An arginine projects from a strand of Escherichia coli flavodoxin/ferredoxin-NADP reductase, placing a positive charge beside a largely aromatic surface of its FAD-binding domain. This surface was the site for a helical minibinder of 74 residues.

Target sequence: ADWVTGKVTKVQNWTDALFSLTVHAPVLPFTAGQFTKLGLEIDGERVQRAYSYVNSPDNPDLEFYLVTVPDGKLSPRLAALKPGDEVQVVSEAAGFFVLD

Starting binder sequence: SYEEVLRELLRAIDELNVSPEEKRKLKRIVRKMVRYYRRWGLSPEDVYQLGISMIEAIRQGLLSYGYAEMLAAQ

Predicted complex (target, then binder):
Amino acid sequence: ADWVTGKVTKVQNWTDALFSLTVHAPVLPFTAGQFTKLGLEIDGERVQRAYSYVNSPDNPDLEFYLVTVPDGKLSPRLAALKPGDEVQVVSEAAGFFVLD
Amino acid sequence: SYEEVLRELLRAIDELNVSPEEKRKLKRIVRKMVRYYRRWGLSPEDVYQLGISMIEAIRQGLLSYGYAEMLAAQ
Repeated sequence: ADWVTGKVTKVQNWTDALFSLTVHAPVLPFTAGQFTKLGLEIDGERVQRAYSYVNSPDNPDLEFYLVTVPDGKLSPRLAALKPGDEVQVVSEAAGFFVLD
Repeated sequence: SYEEVLRELLRAIDELNVSPEEKRKLKRIVRKMVRYYRRWGLSPEDVYQLGISMIEAIRQGLLSYGYAEMLAAQ
């Protein structure tokens, strides 16, 4: 899979565990309900997890809802990101509602 | 394991403040989603994040029940 660099533009906390990230990244077109993977380099290794796009495909502000998993390697690090930080995004989405 | 993930997602649905009918429908949707995500080759951890983020977003009013139905329509 091809990865692109995304830039976090907004972080919003909804509960102690639920938060959202808004990201700008040059991803390929996708449809509503598809998912991608977000990744960070941790100790020289990319750690990744699947997340669903919740923004309209026409909206360049990519948005994801995330839950912090306390013993997880990635989600606590994603929860600590700030505007201006980078995150890796898989460029091609996948999922249930792939339209031809 | 996928079985443990499914159990935890179903428990999260039971904790929603919604009607028993809505809980039954959400559980049906989540079982379908787990099956489809597993077929896509996602790990149990990936399936958990996709499922739990949707359930928690519904709890907070950030996603509608209709969003979950759209995902399950396949």

All structures and effects on binding described here were predicted by computation, and none was measured. Each design was built from and compared with the reference, the best design up to that point, beginning with the starting binder.

## Design 1: Three positions in helix 4

Tyr67Phe + Met70Ala + Ala73Asn altered the binder's last helix. Tyr67 had grazed target Gly33, Ser52, Tyr53 and Val54, Met70 had rested on target Ala32, and Ala73 had no lasting contact.

The design was expected to be a weaker binder and was set aside. Phe67 lay against target Gly33 and Val54, while neither Ala70 nor Asn73 engaged the target. Losing the methionine contact may have contributed, but the three effects could not be separated.

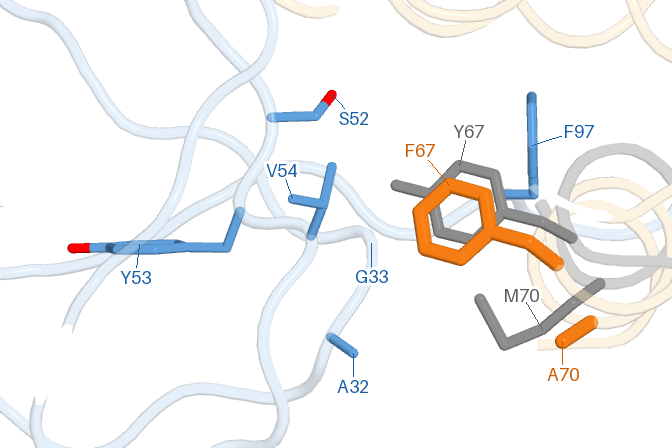
Tyr67Phe and Met70Ala near target Ala32, Gly33 and Val54, with old side chains in gray, new ones in orange and target residues in blue. These views use one predicted model apiece and draw its polar contacts as dashes; the description keeps to bonds found in a majority of the models.

## Design 2: Three positions in helix 3

In Glu45Trp + Asp46Thr + Ile52Phe, every replacement fell within the interface. Asp46 had formed salt bridges with target Lys37 and Arg49 and a hydrogen bond to the Ala50 backbone. Glu45 had touched target Arg49, and Ile52 target Val67.

A far weaker binder was expected, and the reference stood. The design could not be placed reliably on the target, so its contacts were unknown. Removing two acids from a basic patch was a plausible cause, although the two bulky rings could also have interfered.

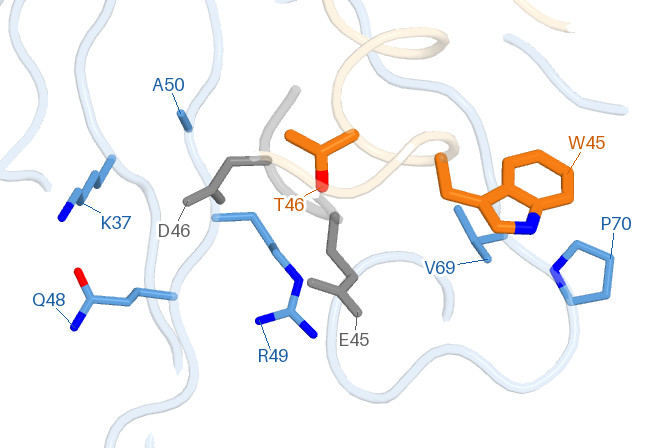
Asp46Thr and Glu45Trp beside target Lys37, Arg49 and Ala50.

## Design 3: Position 20

Pro20Glu replaced a residue at the start of helix 2 that made no regular contact with the target. Expected binding was essentially unchanged, and proline was retained. The glutamate also stayed clear of the target, which probably explained why the added charge mattered little.

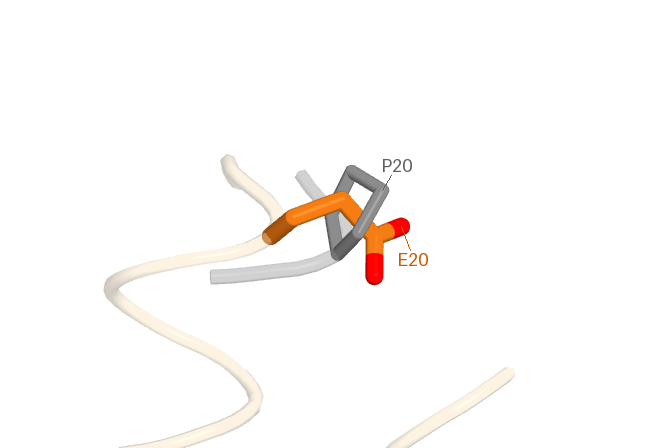
Pro20Glu, with no target residue near enough to be drawn.

## Design 4: Position 62

Leu62, in the loop between helices 3 and 4, lay against target Trp14 and Tyr65. With Leu62Ile, the design was expected to be a weaker binder and was not kept.

Isoleucine reached the same two rings, but the binder's neighboring Leu63 lost contact with target Val54 and Tyr65. Moving the side-chain branch closer to the backbone may have disturbed the loop as it sat in the starting binder.

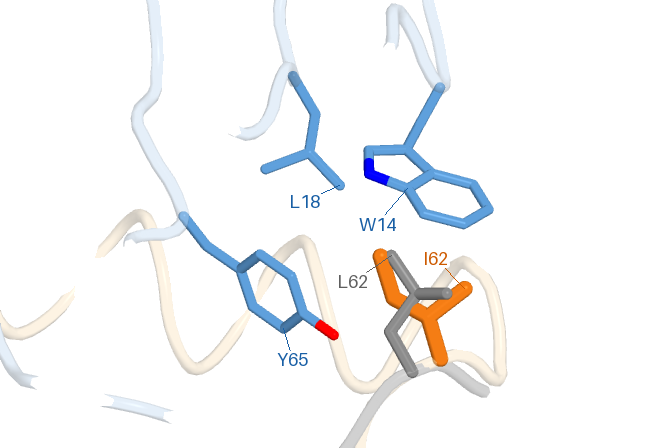
Leu62Ile with target Trp14, Leu18 and Tyr65.

## Design 5: Position 67

Tyr67Asp put a short acid in place of the ring that had skimmed target Gly33 and Ser52 through Val54. The prediction was for a weaker binder, so tyrosine stayed.

Asp67 found no stable partner, and the binder's Leu63 and Met70 lost their respective contacts with target Val54 and Ala32. Aspartate was probably too short and too polar for this uncharged patch.

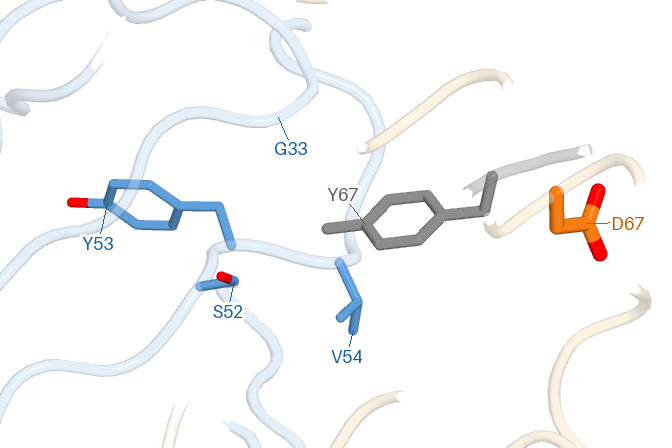
Tyr67Asp near target Gly33, Ser52, Tyr53 and Val54.

## Design 6: The amino terminus and position 57

Of the residues changed by Ser1Gly + Glu3Arg + Ala57Pro, only Ala57 in helix 3 had touched the target, at Tyr65. This design was expected to be a stronger binder and became the reference, carrying all three replacements forward.

Pro57 met target Leu18 as well as Tyr65, whereas Gly1 and Arg3 remained outside the interface. Proline usually strains a helix, but near the helix end its ring may have added nonpolar contact at little cost. It was the likeliest contributor, although it was not tested alone.

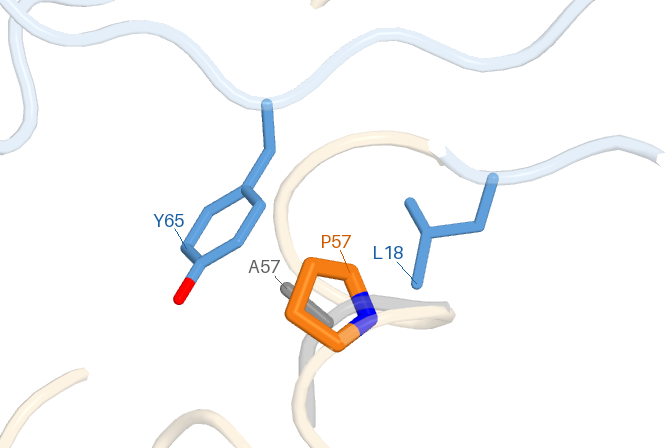
Ala57Pro beside target Leu18 and Tyr65.

## Design 7: Positions 29, 62 and 73

Ile29Leu + Leu62Trp + Ala73Phe spanned three segments of the binder. In the reference, Ile29 of helix 2 touched target Phe97 and Leu99, Leu62 touched target Trp14 and Tyr65, and Ala73 had no partner.

The combination, expected to be a much weaker binder, was dropped. Leu29 kept only Phe97, Trp62 traded Tyr65 for target Thr15 and Leu18, and Phe73 reached target Phe97 through Leu99. Meanwhile, binder Ser43, Glu45 and Asp46 each lost an interaction with target Arg49. The two larger rings may have eased the binder away from that arginine.

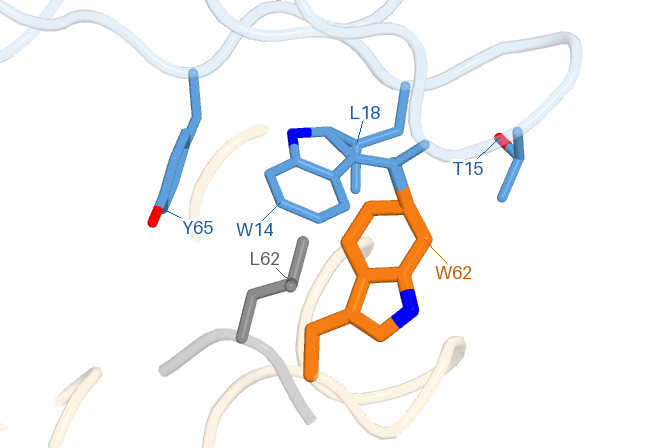
Leu62Trp among target Trp14, Thr15, Leu18 and Tyr65.

## Design 8: Isoleucine at position 62

Leu62Ile was repeated in the current reference, where leucine still lay on target Trp14 and Tyr65. This time the design was expected to bind about equally well, and leucine was retained.

Ile62 preserved both contacts. Binder Leu63 again lost target Tyr65, but Gln74 gained a backbone hydrogen bond with target Phe97, perhaps offsetting the loss. The cost of isoleucine thus appeared to depend on the surrounding sequence.

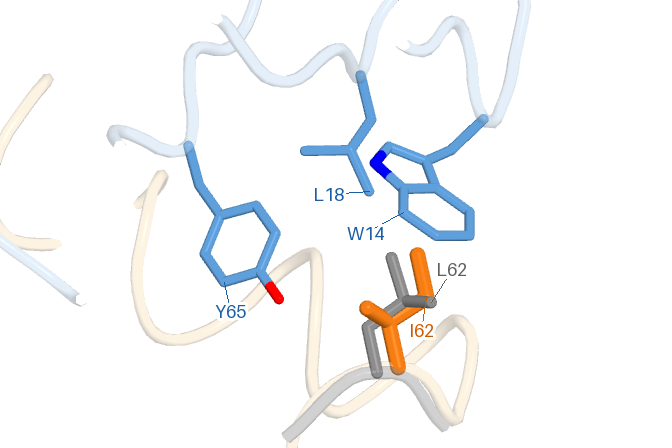
Leu62Ile next to target Trp14, Leu18 and Tyr65.

## Design 9: Valine at position 62

Leu62Val shortened the same side chain facing target Trp14 and Tyr65. A weaker binder was expected, leaving the reference in place. Valine still touched both rings, so the contacts alone did not explain the decline. With one carbon fewer, it may have covered them less fully.

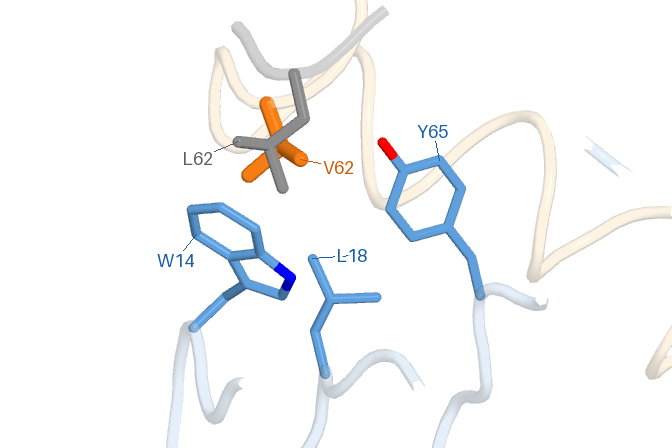
Leu62Val with target Trp14, Leu18 and Tyr65.

## Design 10: Position 42

Leu42Trp enlarged a residue in the loop between helices 2 and 3 that had rested on target Phe35. The result was expected to be a far weaker binder and was discarded.

Trp42 touched target Phe35 and Ala50, but the binder shifted on the site. Its Trp40 left target Ala94 and Gly95, and its Ser43 lost the hydrogen bond to target Arg49. The indole probably needed more room than the original arrangement offered.

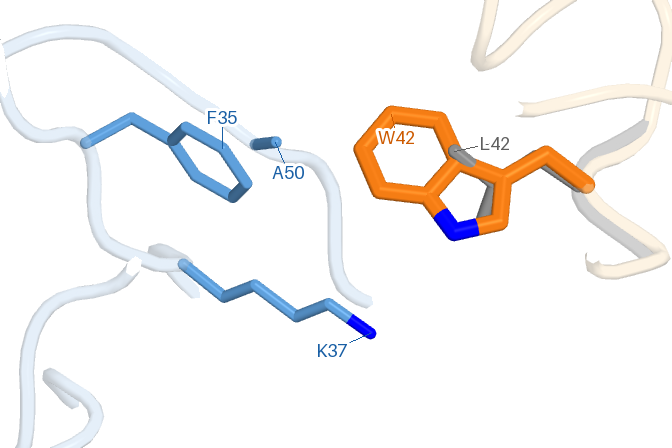
Leu42Trp near target Phe35, Lys37 and Ala50, with the old binder superimposed on the new pose.

## Design 11: Positions 53, 62 and 67

Before Ser53Asp + Leu62Ile + Tyr67Phe, Ser53 of helix 3 touched target Tyr65, Leu62 met its two aromatic partners, and Tyr67 hydrogen-bonded to the backbone of target Val54. The design was expected to be neither a stronger nor a weaker binder and was not adopted.

Asp53 contacted target Tyr51, Tyr65 and Leu66 and hydrogen-bonded to the Val67 backbone. Ile62 kept the leucine's partners. Phe67 lay on target Ser52 and Val54 but lacked the hydroxyl for a hydrogen bond. Gains and losses may have cancelled.

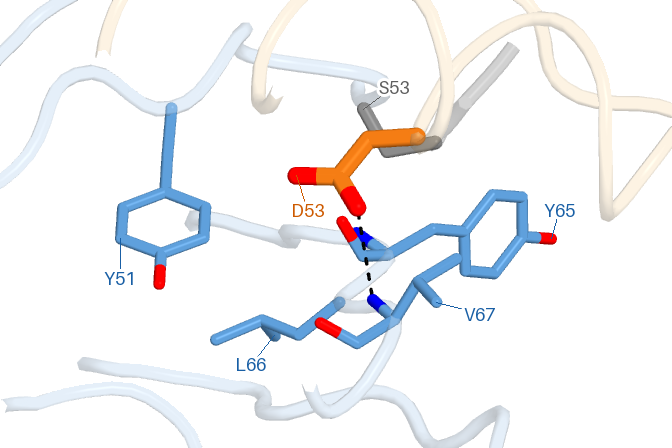
Ser53Asp beside target Tyr51, Tyr65, Leu66 and Val67.

## Design 12: Position 32

Lys32Ile removed a helix 2 lysine that had donated a hydrogen bond to the backbone of target Val98. The design was expected, with some doubt, to be a weaker binder, and lysine stayed.

Ile32 leaned on target Phe97 instead, and binder Ser53 lost contact with target Tyr65. The new nonpolar contact may not have repaid the loss of a long, flexible donor beside this target loop.

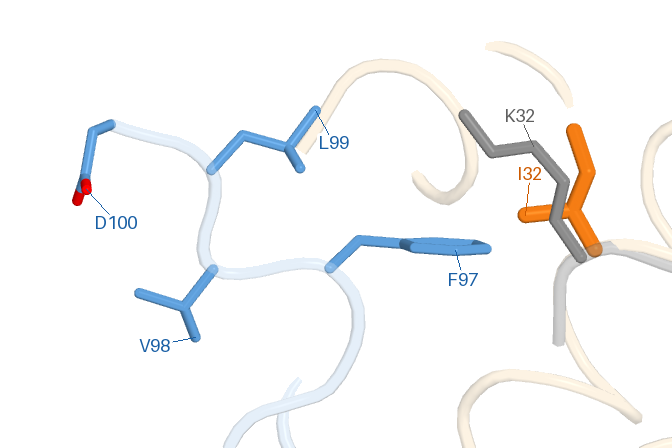
Lys32Ile alongside target Phe97, Val98, Leu99 and Asp100.

## Design 13: Position 29

Ile29Leu was next made alone, at the residue touching target Phe97 and Leu99. Predicted binding stayed about level, and the reference was unchanged.

Leu29 made no persistent contact, but binder Tyr36 gained interactions with target Gly95 through Phe97, possibly in compensation. This suggested that the large loss in design 7 involved one or both of its aromatic replacements.

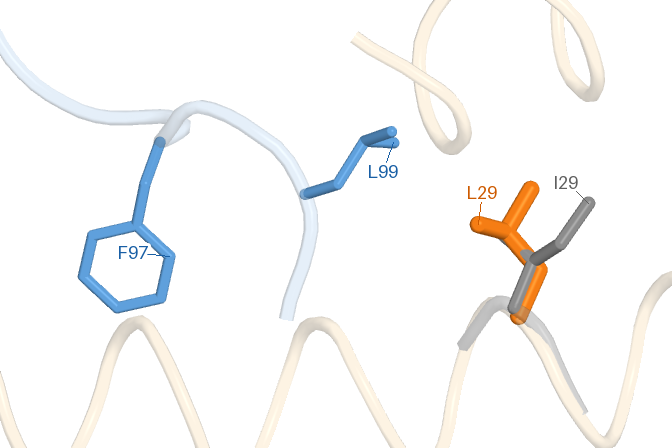
Ile29Leu near target Phe97 and Leu99.

## Design 14: Position 72

Ala72Met lengthened a helix 4 residue that had touched target Phe97 and shared a backbone hydrogen bond with target Leu99. A stronger binder was expected, and this design became the reference.

Met72 had no lasting contact with the target, and binder Glu56 lost its contact with target Val67, so the interface did not account for the gain. An effect on the binder's own packing was possible but unproven.

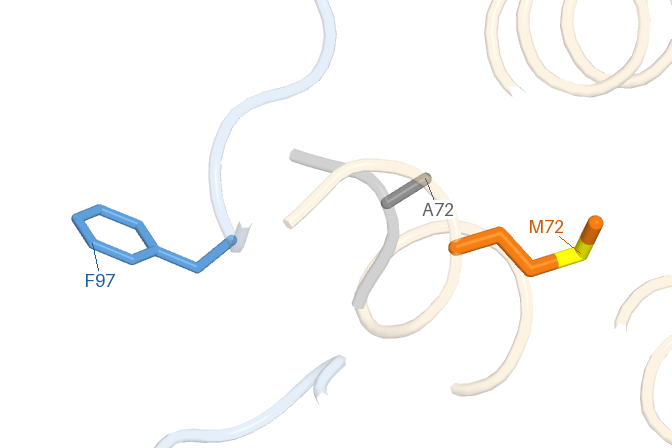
Ala72Met with target Phe97.

## Design 15: Positions 57, 62 and 67

Pro57Thr + Leu62Ile + Tyr67Phe returned to three earlier positions. Pro57 had lain on target Leu18 and Tyr65, Leu62 on target Trp14 and Tyr65, and Tyr67 had hydrogen-bonded to the target's Val54 backbone.

The design was expected to be a comparable binder and was not carried forward. Thr57 and Ile62 kept their predecessors' partners, while Phe67 exchanged the hydrogen bond for contact with target Ser52, Val54 and Tyr65. In this combination, threonine seemed able to fill much the same space as proline.

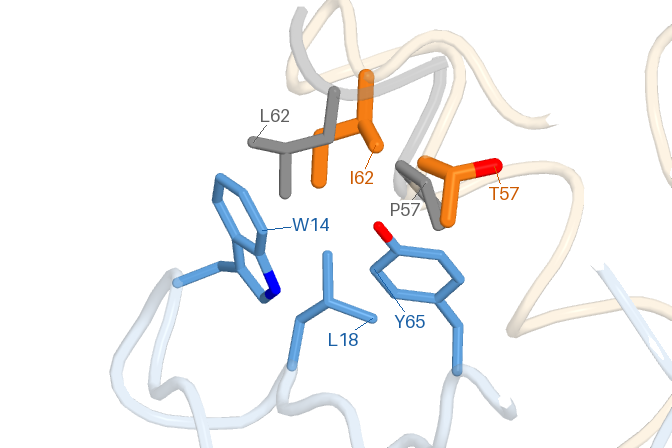
Leu62Ile and Pro57Thr beside target Trp14, Leu18 and Tyr65.

## Design 16: Position 63

Leu63Pro changed a residue in the loop before helix 4 that had rested against target Tyr65. Expected to be a stronger binder, the design became the reference.

The backbone of Pro63 hydrogen-bonded to that tyrosine. The binder's own Tyr65 gained contact with target Ala32 and a backbone hydrogen bond with target Val54, while binder Tyr67 lost its bond to that valine. Proline restricts backbone rotation and may have held the loop in a shape suited to main-chain pairing.

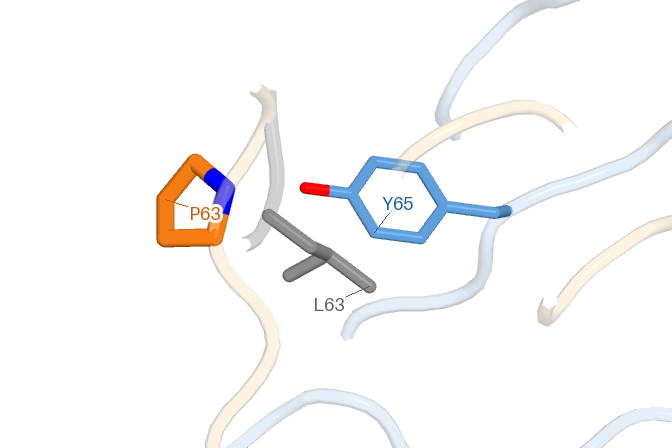
Leu63Pro next to target Tyr65.

## The resulting interface

Design 16 was the best overall. It carried Ser1Gly + Glu3Arg + Ala57Pro + Leu63Pro + Ala72Met, had a confidently modelled interface, and was expected to be a far stronger binder than the starting sequence.

Final binder sequence: GYREVLRELLRAIDELNVSPEEKRKLKRIVRKMVRYYRRWGLSPEDVYQLGISMIEPIRQGLPSYGYAEMLMAQ

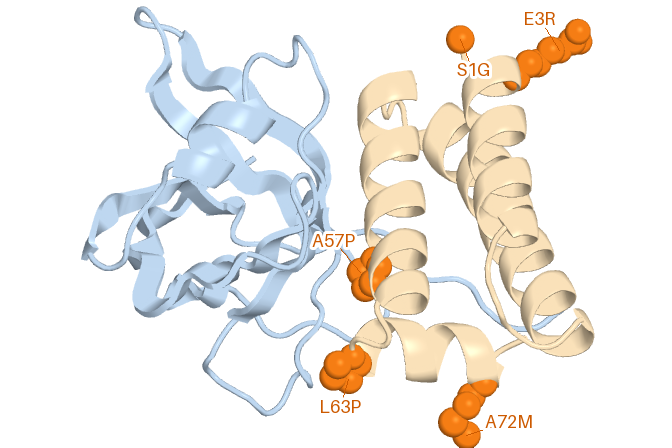
The final complex, with the target in pale blue, the binder in pale orange and side chains that differ from the start as orange spheres.

The predictions favored an interface centered on helix 3. An acid at binder position 46 paired with target Arg49, supported by a hydrogen bond from Ser43. Binder Gln49 bonded to the backbone of target Val67, and the nonpolar Leu50 covered target Phe35 and Ala50 through Ser52. On helix 2, Met33 and the aromatic Tyr36, Tyr37 and Trp40 together covered target Phe35, Gly95 and Phe97, while Lys32 supplied a positive charge for target Asp100.

Around target Trp14, Leu18 and Tyr65, the predictions favored a compact residue at binder position 57, leucine at 62 (with isoleucine tolerated in some backgrounds) and proline at 63, with the start of helix 4 bonded through its backbone to target Val54. They disfavored tryptophan at 42, valine at 62, aspartate at 67 and probably isoleucine at 32. The largest predicted losses all came in designs that introduced tryptophan at the interface, alone or with other replacements, and that either removed the acids facing target Arg49 or loosened the contacts around it.